User: The target is a DUF4864 domain-containing protein: MHKIILFSLFILLSKSVYGEMIKPDPSIGPKEVILIQLKALQKNNSPFDDAGIEQTWEFAHPNNRMYTGPLDNFIRMIKNPSYSMMIDHLEHNIIPVQEQEKSSYYFVELTDSNGKKFGFEWTVEKVEQNGEFKDCWMTVGVSRPMPLSQAS
The starting design is a 74-residue minibinder: QKSDAAVRFETMLLRIAKDFAKKGNLDELIRLFKNLFKAEKETGYFGLTKKEVEKLEKKFKKLYKALKKKLKKQ

Here is the predicted structure of the unmutated complex.
């Protein structure tokens, strides 16, 4: 009886250590989608290599995945200089620009690991197509970085 | 007559300014907008003409001054 309890606790600890991906859900709002993606990218290799990029991919809108997929291509894209400043970044600030019923637009200010600041236009849309993601907010696009400051 | 790009950019700046004004974070707003105008001048990211950038930059400098005066009165 004690061995069964200890085994169950070990399984729970193992799941907690490795973490599980957050999946799109209609209860997750558009700003929260961006927050999930950015928080995951802040700790990109926890609990495993590129886990942050994979979490970001989980919320990539199907219309975006047509151009950025498969996942291996998405990983290469995020590691490109256009987006690599997001990997292990220090801070972010998500500023609402326009929030509508099915489409929402944010300005994201991001501070990279070297203290440099960048701006991004971040657009999320509600999936209308029937299927797994119906009524879920998912990221359809992120602009190229706008350099906002220089580290001294 | 403003281009669609200039309208979109100005609208974005005004909404950002509203958010920062609520937070009372004027120094950060000024830094952000100076960097946004610098980025547009260097890259043309939003597709504004040089004339459009100059007009908007002047407009937002007046906005900074007005916001600064309002905060000093408090």
């Amino acid at each position: 009886m004690h061995k069964i309890i200890l085994f169950s606790l070990f399984i729970l600890l193992s799941k907690s250590v490795y973490g599980e991906m957050i999946k799109p859900d209609p209860s997750i709002g558009p700003k929260e989608v961006i927050l999930i993606q950015l928080k995951a990218l802040q700790k990109n290799n926890s609990p495993f290599d590129d886990a942050g990029i994979e979490q970001t991919w989980e919320f990539a809108h199907p219309n975006n995945r047509m151009y950025t997929g498969p996942l291996d291509n998405f990983i290469r894209m995020i590691k490109n200089p256009s987006y690599s400043m997001m990997i292990d970044h220090l801070e972010h600030n998500i500023i609402p620009v326009q929030e509508q019923e099915k489409s929402s637009y944010y300005f994201v200010e991001l501070t990279d690991s070297n203290g440099k600041k960048f701006g991004f236009e971040w657009t999320v849309e509600k999936v209308e197509q029937n299927g797994e993601f119906k009524d879920c907010w998912m990221t359809v696009g992120v602009s190229r970085p706008m350099p906002l400051s220089q580290a001294s | 007559q403003k281009s669609d790009a200039a309208v979109r950019f100005e609208t974005m700046l005004l909404r950002i300014a509203k958010d920062f004004a609520k937070k009372g974070n004027l120094d950060e707003l000024i830094r952000l907008f100076k960097n946004l105008f610098k980025a547009e001048k260097e890259t043309g990211y939003f597709g504004l003409t040089k004339k459009e950038v100059e007009k908007l930059e002047k407009k937002f400098k007046k906005l900074y001054k007005a916001l600064k005066k309002k905060l000093k009165k408090q």
How does it sit on the target?

Reply: Two helices and a loop meet the target's strands and a neighboring loop. On binder helix 1, M12, I16 and F20 cover the hydrophobic target residues I95, V97 and F107, while R8 forms a salt bridge with target E121. On helix 2, L32, N35 and L36 gather around target L148, and the binder's loop sets Y45 and F46 against target M146. All structures and effects on binding described here are computed predictions, not laboratory measurements.

User: With that as the reference, what does K to Y at position 23 do?

Reply: It is computed to be strongly unfavorable. K23, on helix 1, only grazes target N93, and with tyrosine the binder has no reliable predicted placement. So slight an original contact does not explain the loss.

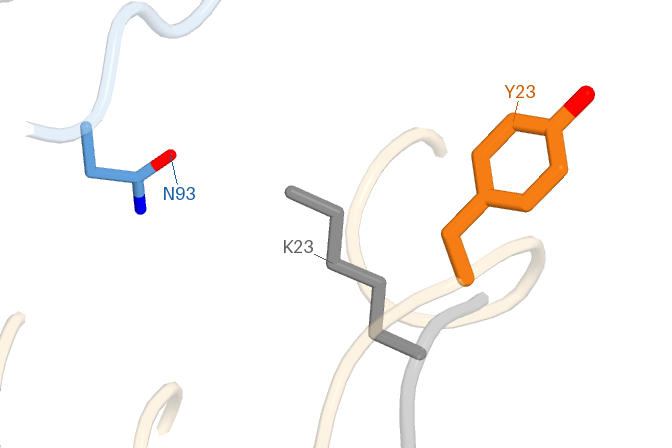
K to Y at position 23 near target N93, with the old side chain gray, the new one orange and target residues blue. Only one of the repeated predictions is pictured each time, with dashes for its possible hydrogen bonds; only those that persist from model to model count as bonds in the text.

User: What about M to R at position 12 with F to S at position 20?

Reply: The pair is computed to be unfavorable. In the reference, these helix 1 residues rest on target V97 and I95, respectively, while the new design's pose is uncertain. Polar side chains probably suit that greasy surface poorly, but neither substitution can be blamed alone.

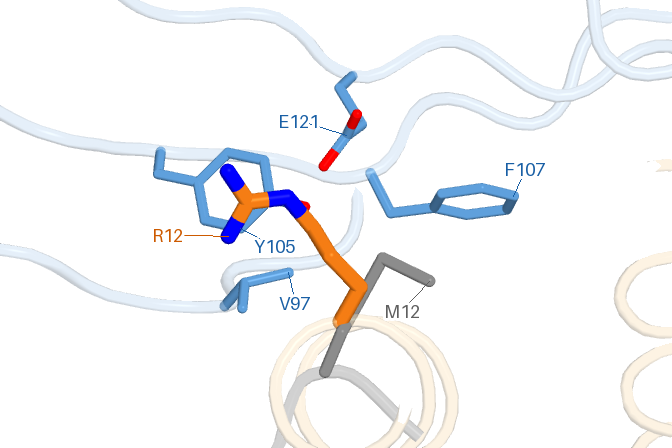
M to R at position 12, overlaid on the earlier pose, with target V97, Y105, F107 and E121.

User: And Y to G at position 45?

Reply: This loop substitution is computed to be unfavorable. Y45 hydrogen-bonds to target S143 and lies against R144 and M146, whereas glycine keeps no lasting contact. Binder R8 gains contact with target Y105, apparently too little to compensate.

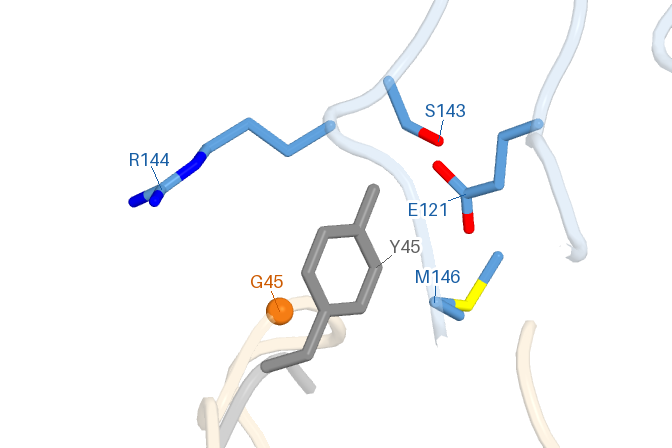
Y to G at position 45, with target E121, S143, R144 and M146.

User: How does F to L at position 20 fare?

Reply: It is computed to be neutral, so the reference stands. Leucine gives up the ring's contact with target I95 and just brushes N93, suggesting that this packing contributes little.

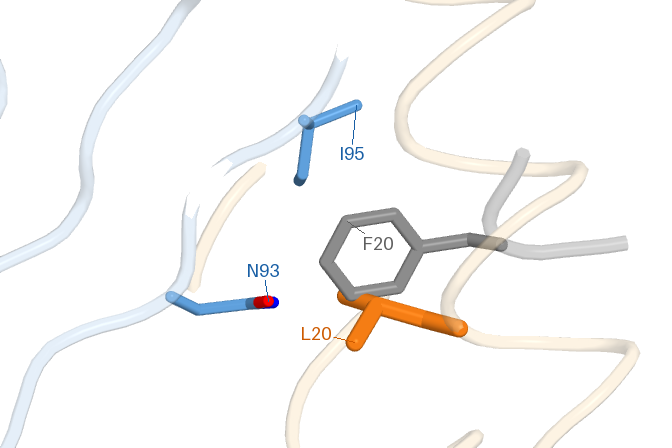
F to L at position 20, with target N93 and I95.

User: What happens with M to Y at position 12?

Reply: The effect is computed to be highly unfavorable. Methionine lies against target V97, but the tyrosine design finds no dependable pose. A flexible, nonpolar chain may fit here where a rigid ring with a hydroxyl cannot.

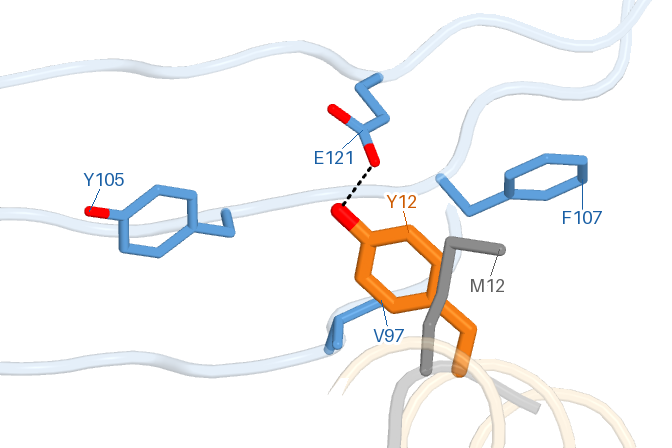
M to Y at position 12, with target V97, Y105, F107 and E121.

User: And I to F at position 16?

Reply: That too is computed to be strongly unfavorable. I16, on helix 1, nestles against target I95 and F107, and phenylalanine leaves the placement unresolved. Both are hydrophobic, so size or shape is the likely problem.

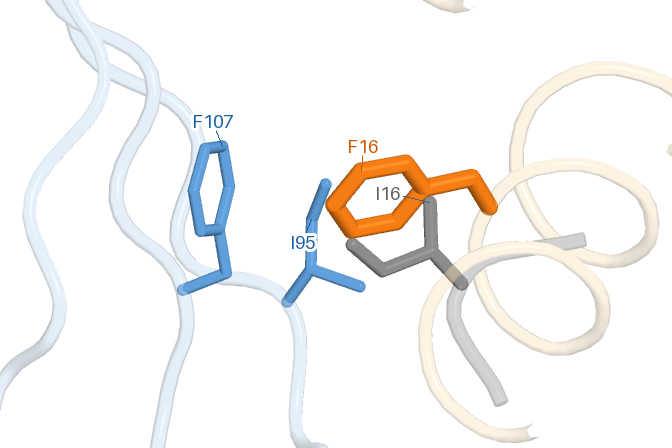
I to F at position 16, with target I95 and F107.

User: What does L to M at position 32 do?

Reply: Predicted binding is essentially unchanged, and leucine stays. On helix 2, methionine keeps the contact with target L148 and also reaches F107. Binder R8 picks up target Y105 and binder D19 hydrogen-bonds to target N93, while binder Y45 loses target M146. Extra contacts need not mean a better design.

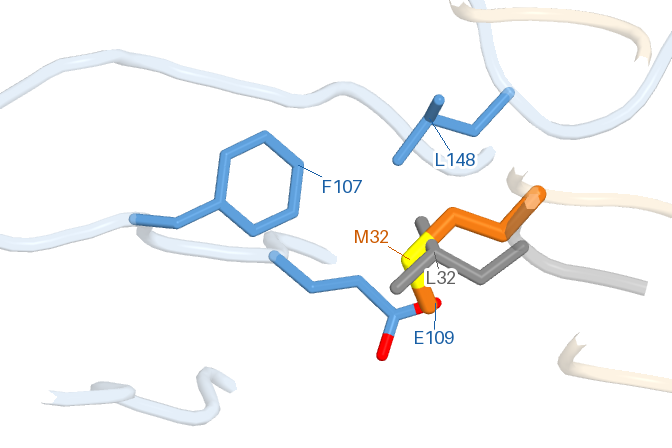
L to M at position 32, with target F107, E109 and L148.

User: How about L to R at position 36?

Reply: Arginine there is computed to be very unfavorable. L36, on helix 2, sits against target F107 and L148, and the new design cannot be placed with confidence. Burying a charge among those nonpolar side chains is probably costly.

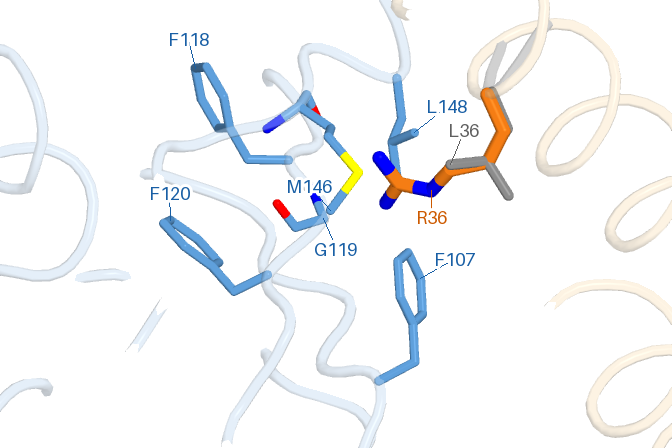
L to R at position 36, overlaid on the earlier pose, with target residues including F107, M146 and L148.

User: And I to N at position 16?

Reply: This design is computed to be strongly unfavorable. Isoleucine's packing against target I95 and F107 gives way to an uncertain pose. Asparagine is similar in size but polar, so together with phenylalanine it suggests that the site needs both a compact shape and a nonpolar surface.

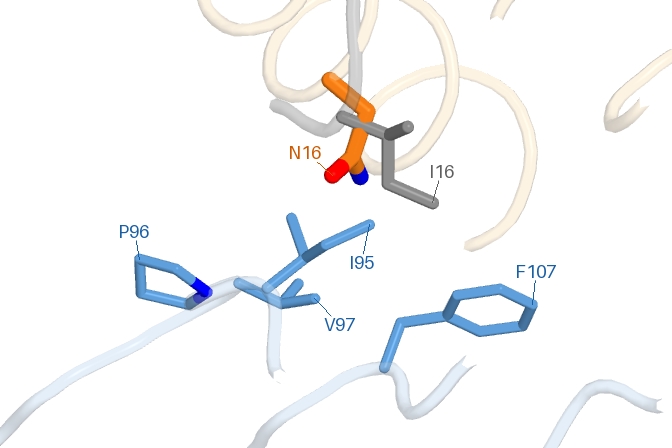
I to N at position 16, overlaid on the earlier pose, with target I95, P96, V97 and F107.

User: What about Y to S at position 45?

Reply: Serine is computed to be unfavorable. Like glycine, it loses tyrosine's contacts with target S143, R144 and M146, while binder R8 gains target Y105. A hydroxyl seems insufficient without the ring's reach and packing surface.

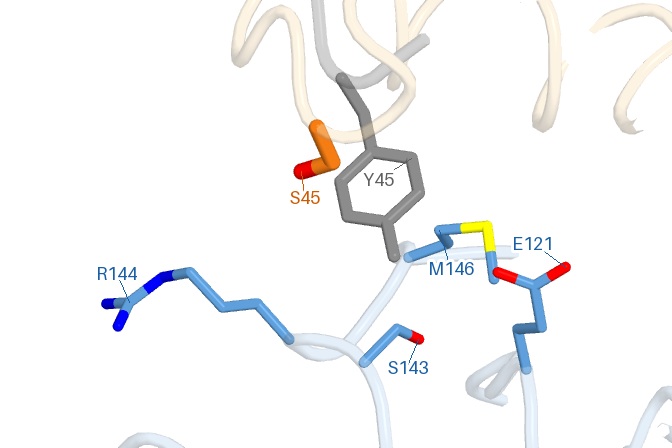
Y to S at position 45, with target E121, S143, R144 and M146.

User: What follows from R to V at position 8 with L to W at position 36?

Reply: Together they are computed to be highly unfavorable, and no trustworthy pose emerges. Valine cannot form R8's salt bridge with target E121, and tryptophan may crowd target F107 and L148, where leucine fits. Either or both could be responsible.

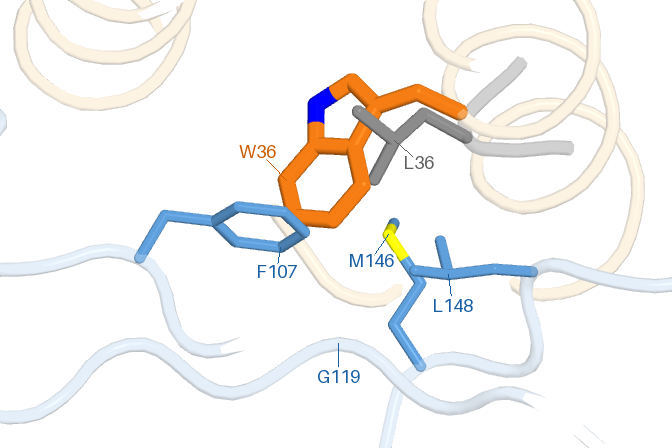
L to W at position 36, with target F107, G119, M146 and L148.

User: And N to A at position 35?

Reply: It is computed to be favorable, and this design becomes the reference. N35, on helix 2, touches target L148 and hydrogen-bonds to its backbone, while alanine keeps only the packing. That bond may not repay the cost of stripping water from asparagine, and alanine also suits a helix better.

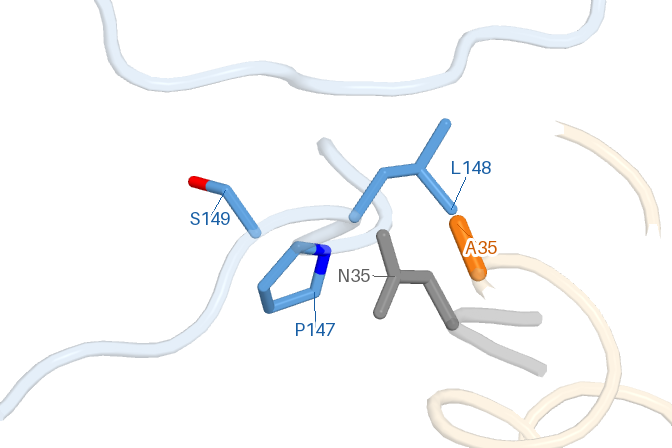
N to A at position 35, with target P147, L148 and S149.

User: How does D to Y at position 19 fare?

Reply: Tyrosine is computed to be favorable and joins A35 in the reference. From helix 1, aspartate contacts only target I95, whereas tyrosine spreads across N93, I95 and P96 and hydrogen-bonds to N93. Broader coverage of this strand plausibly explains the gain, even though binder E28 comes near the similarly charged target E109.

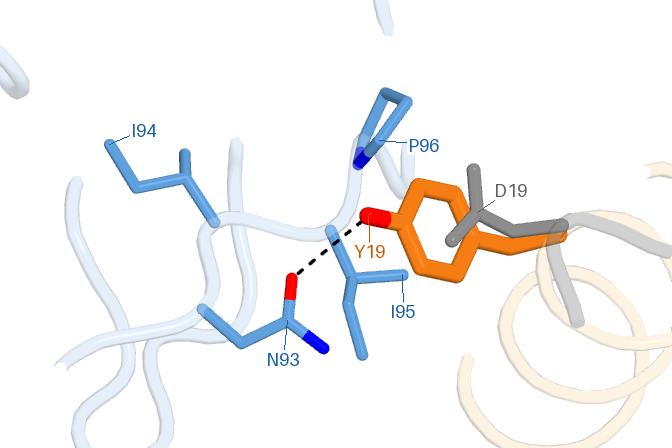
D to Y at position 19, with target N93, I94, I95 and P96.

User: What about R to L at position 15?

Reply: The computed effect is neutral, so it is not kept. Leucine, on helix 1, still lies against target V97 but lacks arginine's hydrogen bond to that backbone. Binder I16 loses target F107, and binder Y19 its bond to target N93. Binder R31 no longer sits near the positive target K117, which may offset those losses.

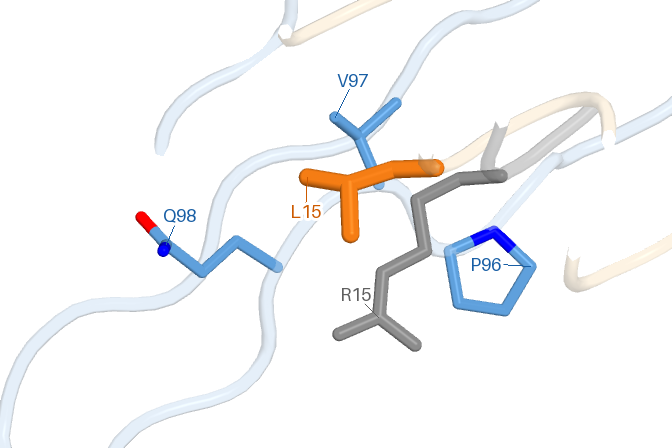
R to L at position 15, with target P96, V97 and Q98.

User: And F to M at position 46?

Reply: Predicted binding stays about level, and the reference keeps phenylalanine. Either side chain reaches from the loop to target M146, and binder Y45 gains contact with target R144. An aromatic ring appears optional at position 46.

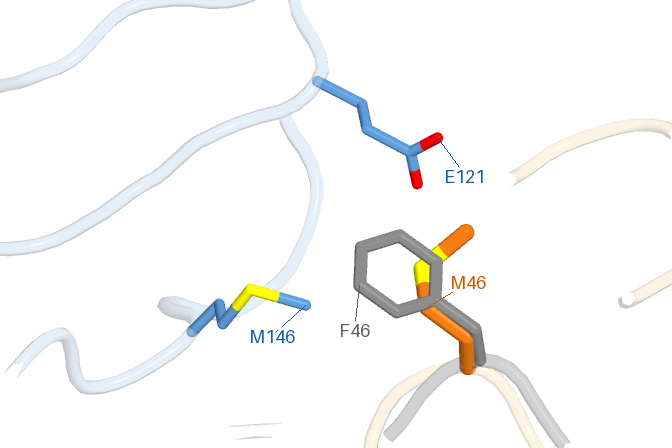
F to M at position 46, with target E121 and M146.

User: What if A to P at position 35 accompanies F to M at position 46?

Reply: That combination is computed to be strongly unfavorable. Proline only skims target L148, where alanine packs, and binder M46 loses its hold on target M146. Among other shifts, binder Y19 loses its bond to target N93. Since M46 alone is neutral, proline is the likely cause, perhaps by distorting helix 2.

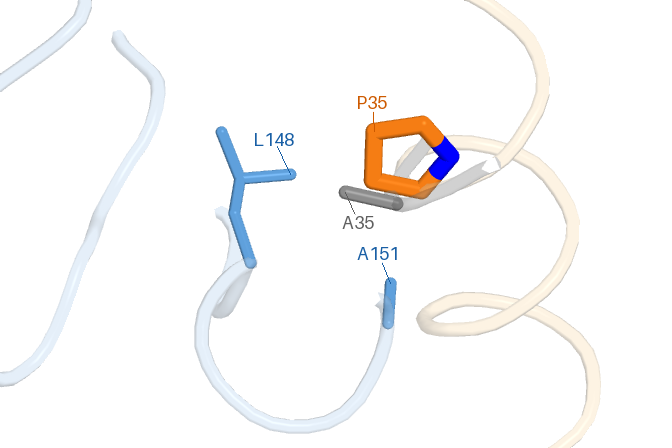
A to P at position 35, with target L148 and A151.

User: What does F to L at position 20 do in the current reference?

Reply: Again it is computed to be neutral, and F20 stays. Leucine lets go of target I95, while binder M12 and R31 lose packing against target F107 and K117, respectively. Binder Y19 also loses its bond to target N93, hinting that its ring matters more than its hydroxyl.

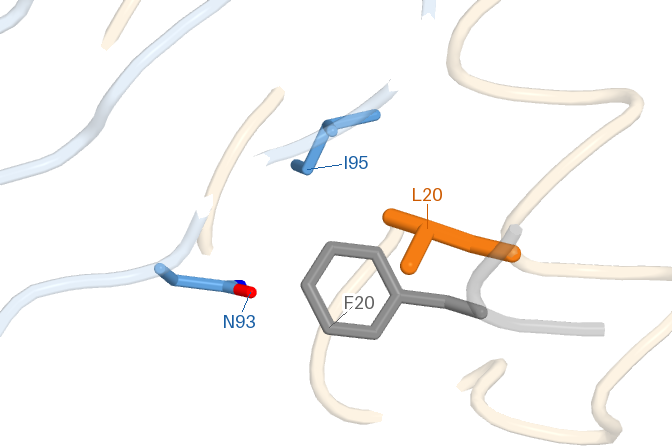
F to L at position 20, with target N93 and I95.

User: How about R to G at position 15 with L to I at position 36?

Reply: This pair is computed to be strongly favorable, and both enter the reference. Glycine gives up arginine's packing and backbone bond at target V97, only grazing I95, P96 and V97. Isoleucine keeps leucine's contacts with target F107 and M146 but drops L148. Binder T11, M12 and Y45 gain target Q98, M146 and R144, respectively, and binder R31 is no longer close to target K117. The helices may settle more snugly, though neither substitution can be credited separately.

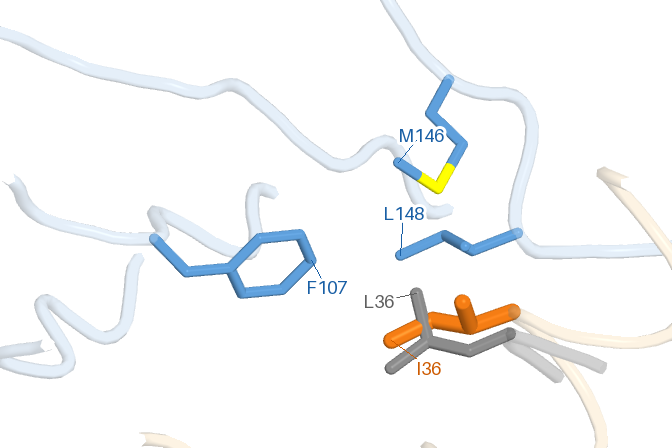
L to I at position 36, with target F107, M146 and L148.

User: And T to I at position 11?

Reply: It is computed to make little difference, so threonine stays. Both side chains lean from helix 1 onto target Q98, and extra hydrophobicity seems to add nothing beside that polar residue.

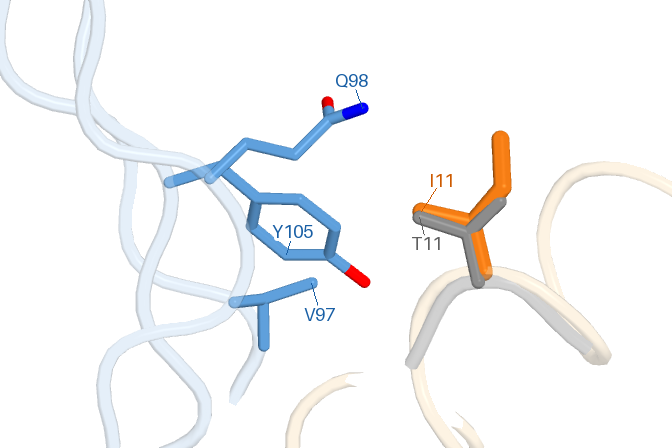
T to I at position 11, with target V97, Q98 and Y105.

User: Which design is best overall?

Reply: The best is the current reference: QKSDAAVRFETMLLGIAKYFAKKGNLDELIRLFKAIFKAEKETGYFGLTKKEVEKLEKKFKKLYKALKKKLKKQ
It carries R to G at position 15, D to Y at position 19, N to A at position 35 and L to I at position 36. It is computed to be far more favorable than the start, with a confidently predicted interface.

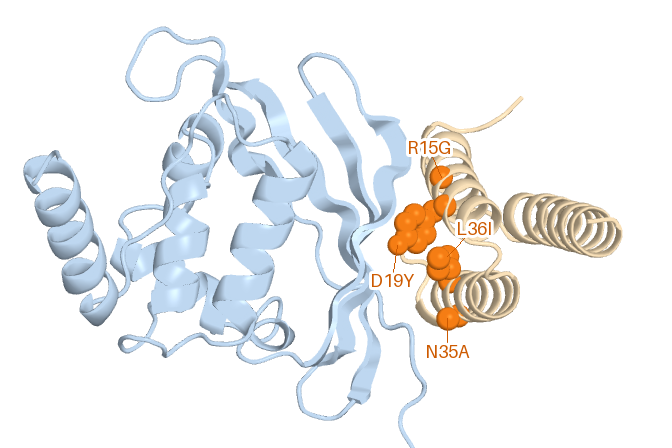
The final complex, with the target pale blue, the binder pale orange and side chains that differ from the start as orange spheres.

User: What does this target want from a binder?

Reply: The predictions favor moderately sized nonpolar side chains over target I95, F107 and M146: methionine at binder position 12, isoleucine at 16, leucine or methionine at 32, and isoleucine at 36 paired with glycine at 15. Around that core, they favor tyrosine at 19 across target N93 to P96, tyrosine at 45 along target S143 to M146, and alanine at 35 against target L148. Binder R8 and R31 form salt bridges with target E121 and E109, though their individual value is untested. Binder positions 11, 20 and 46 tolerate the nonpolar alternatives tried.

The predictions argue against aromatic rings at binder positions 12 and 16, a polar residue at 16, arginine at 36, small residues at 45, tyrosine at 23 and, most likely, proline at 35.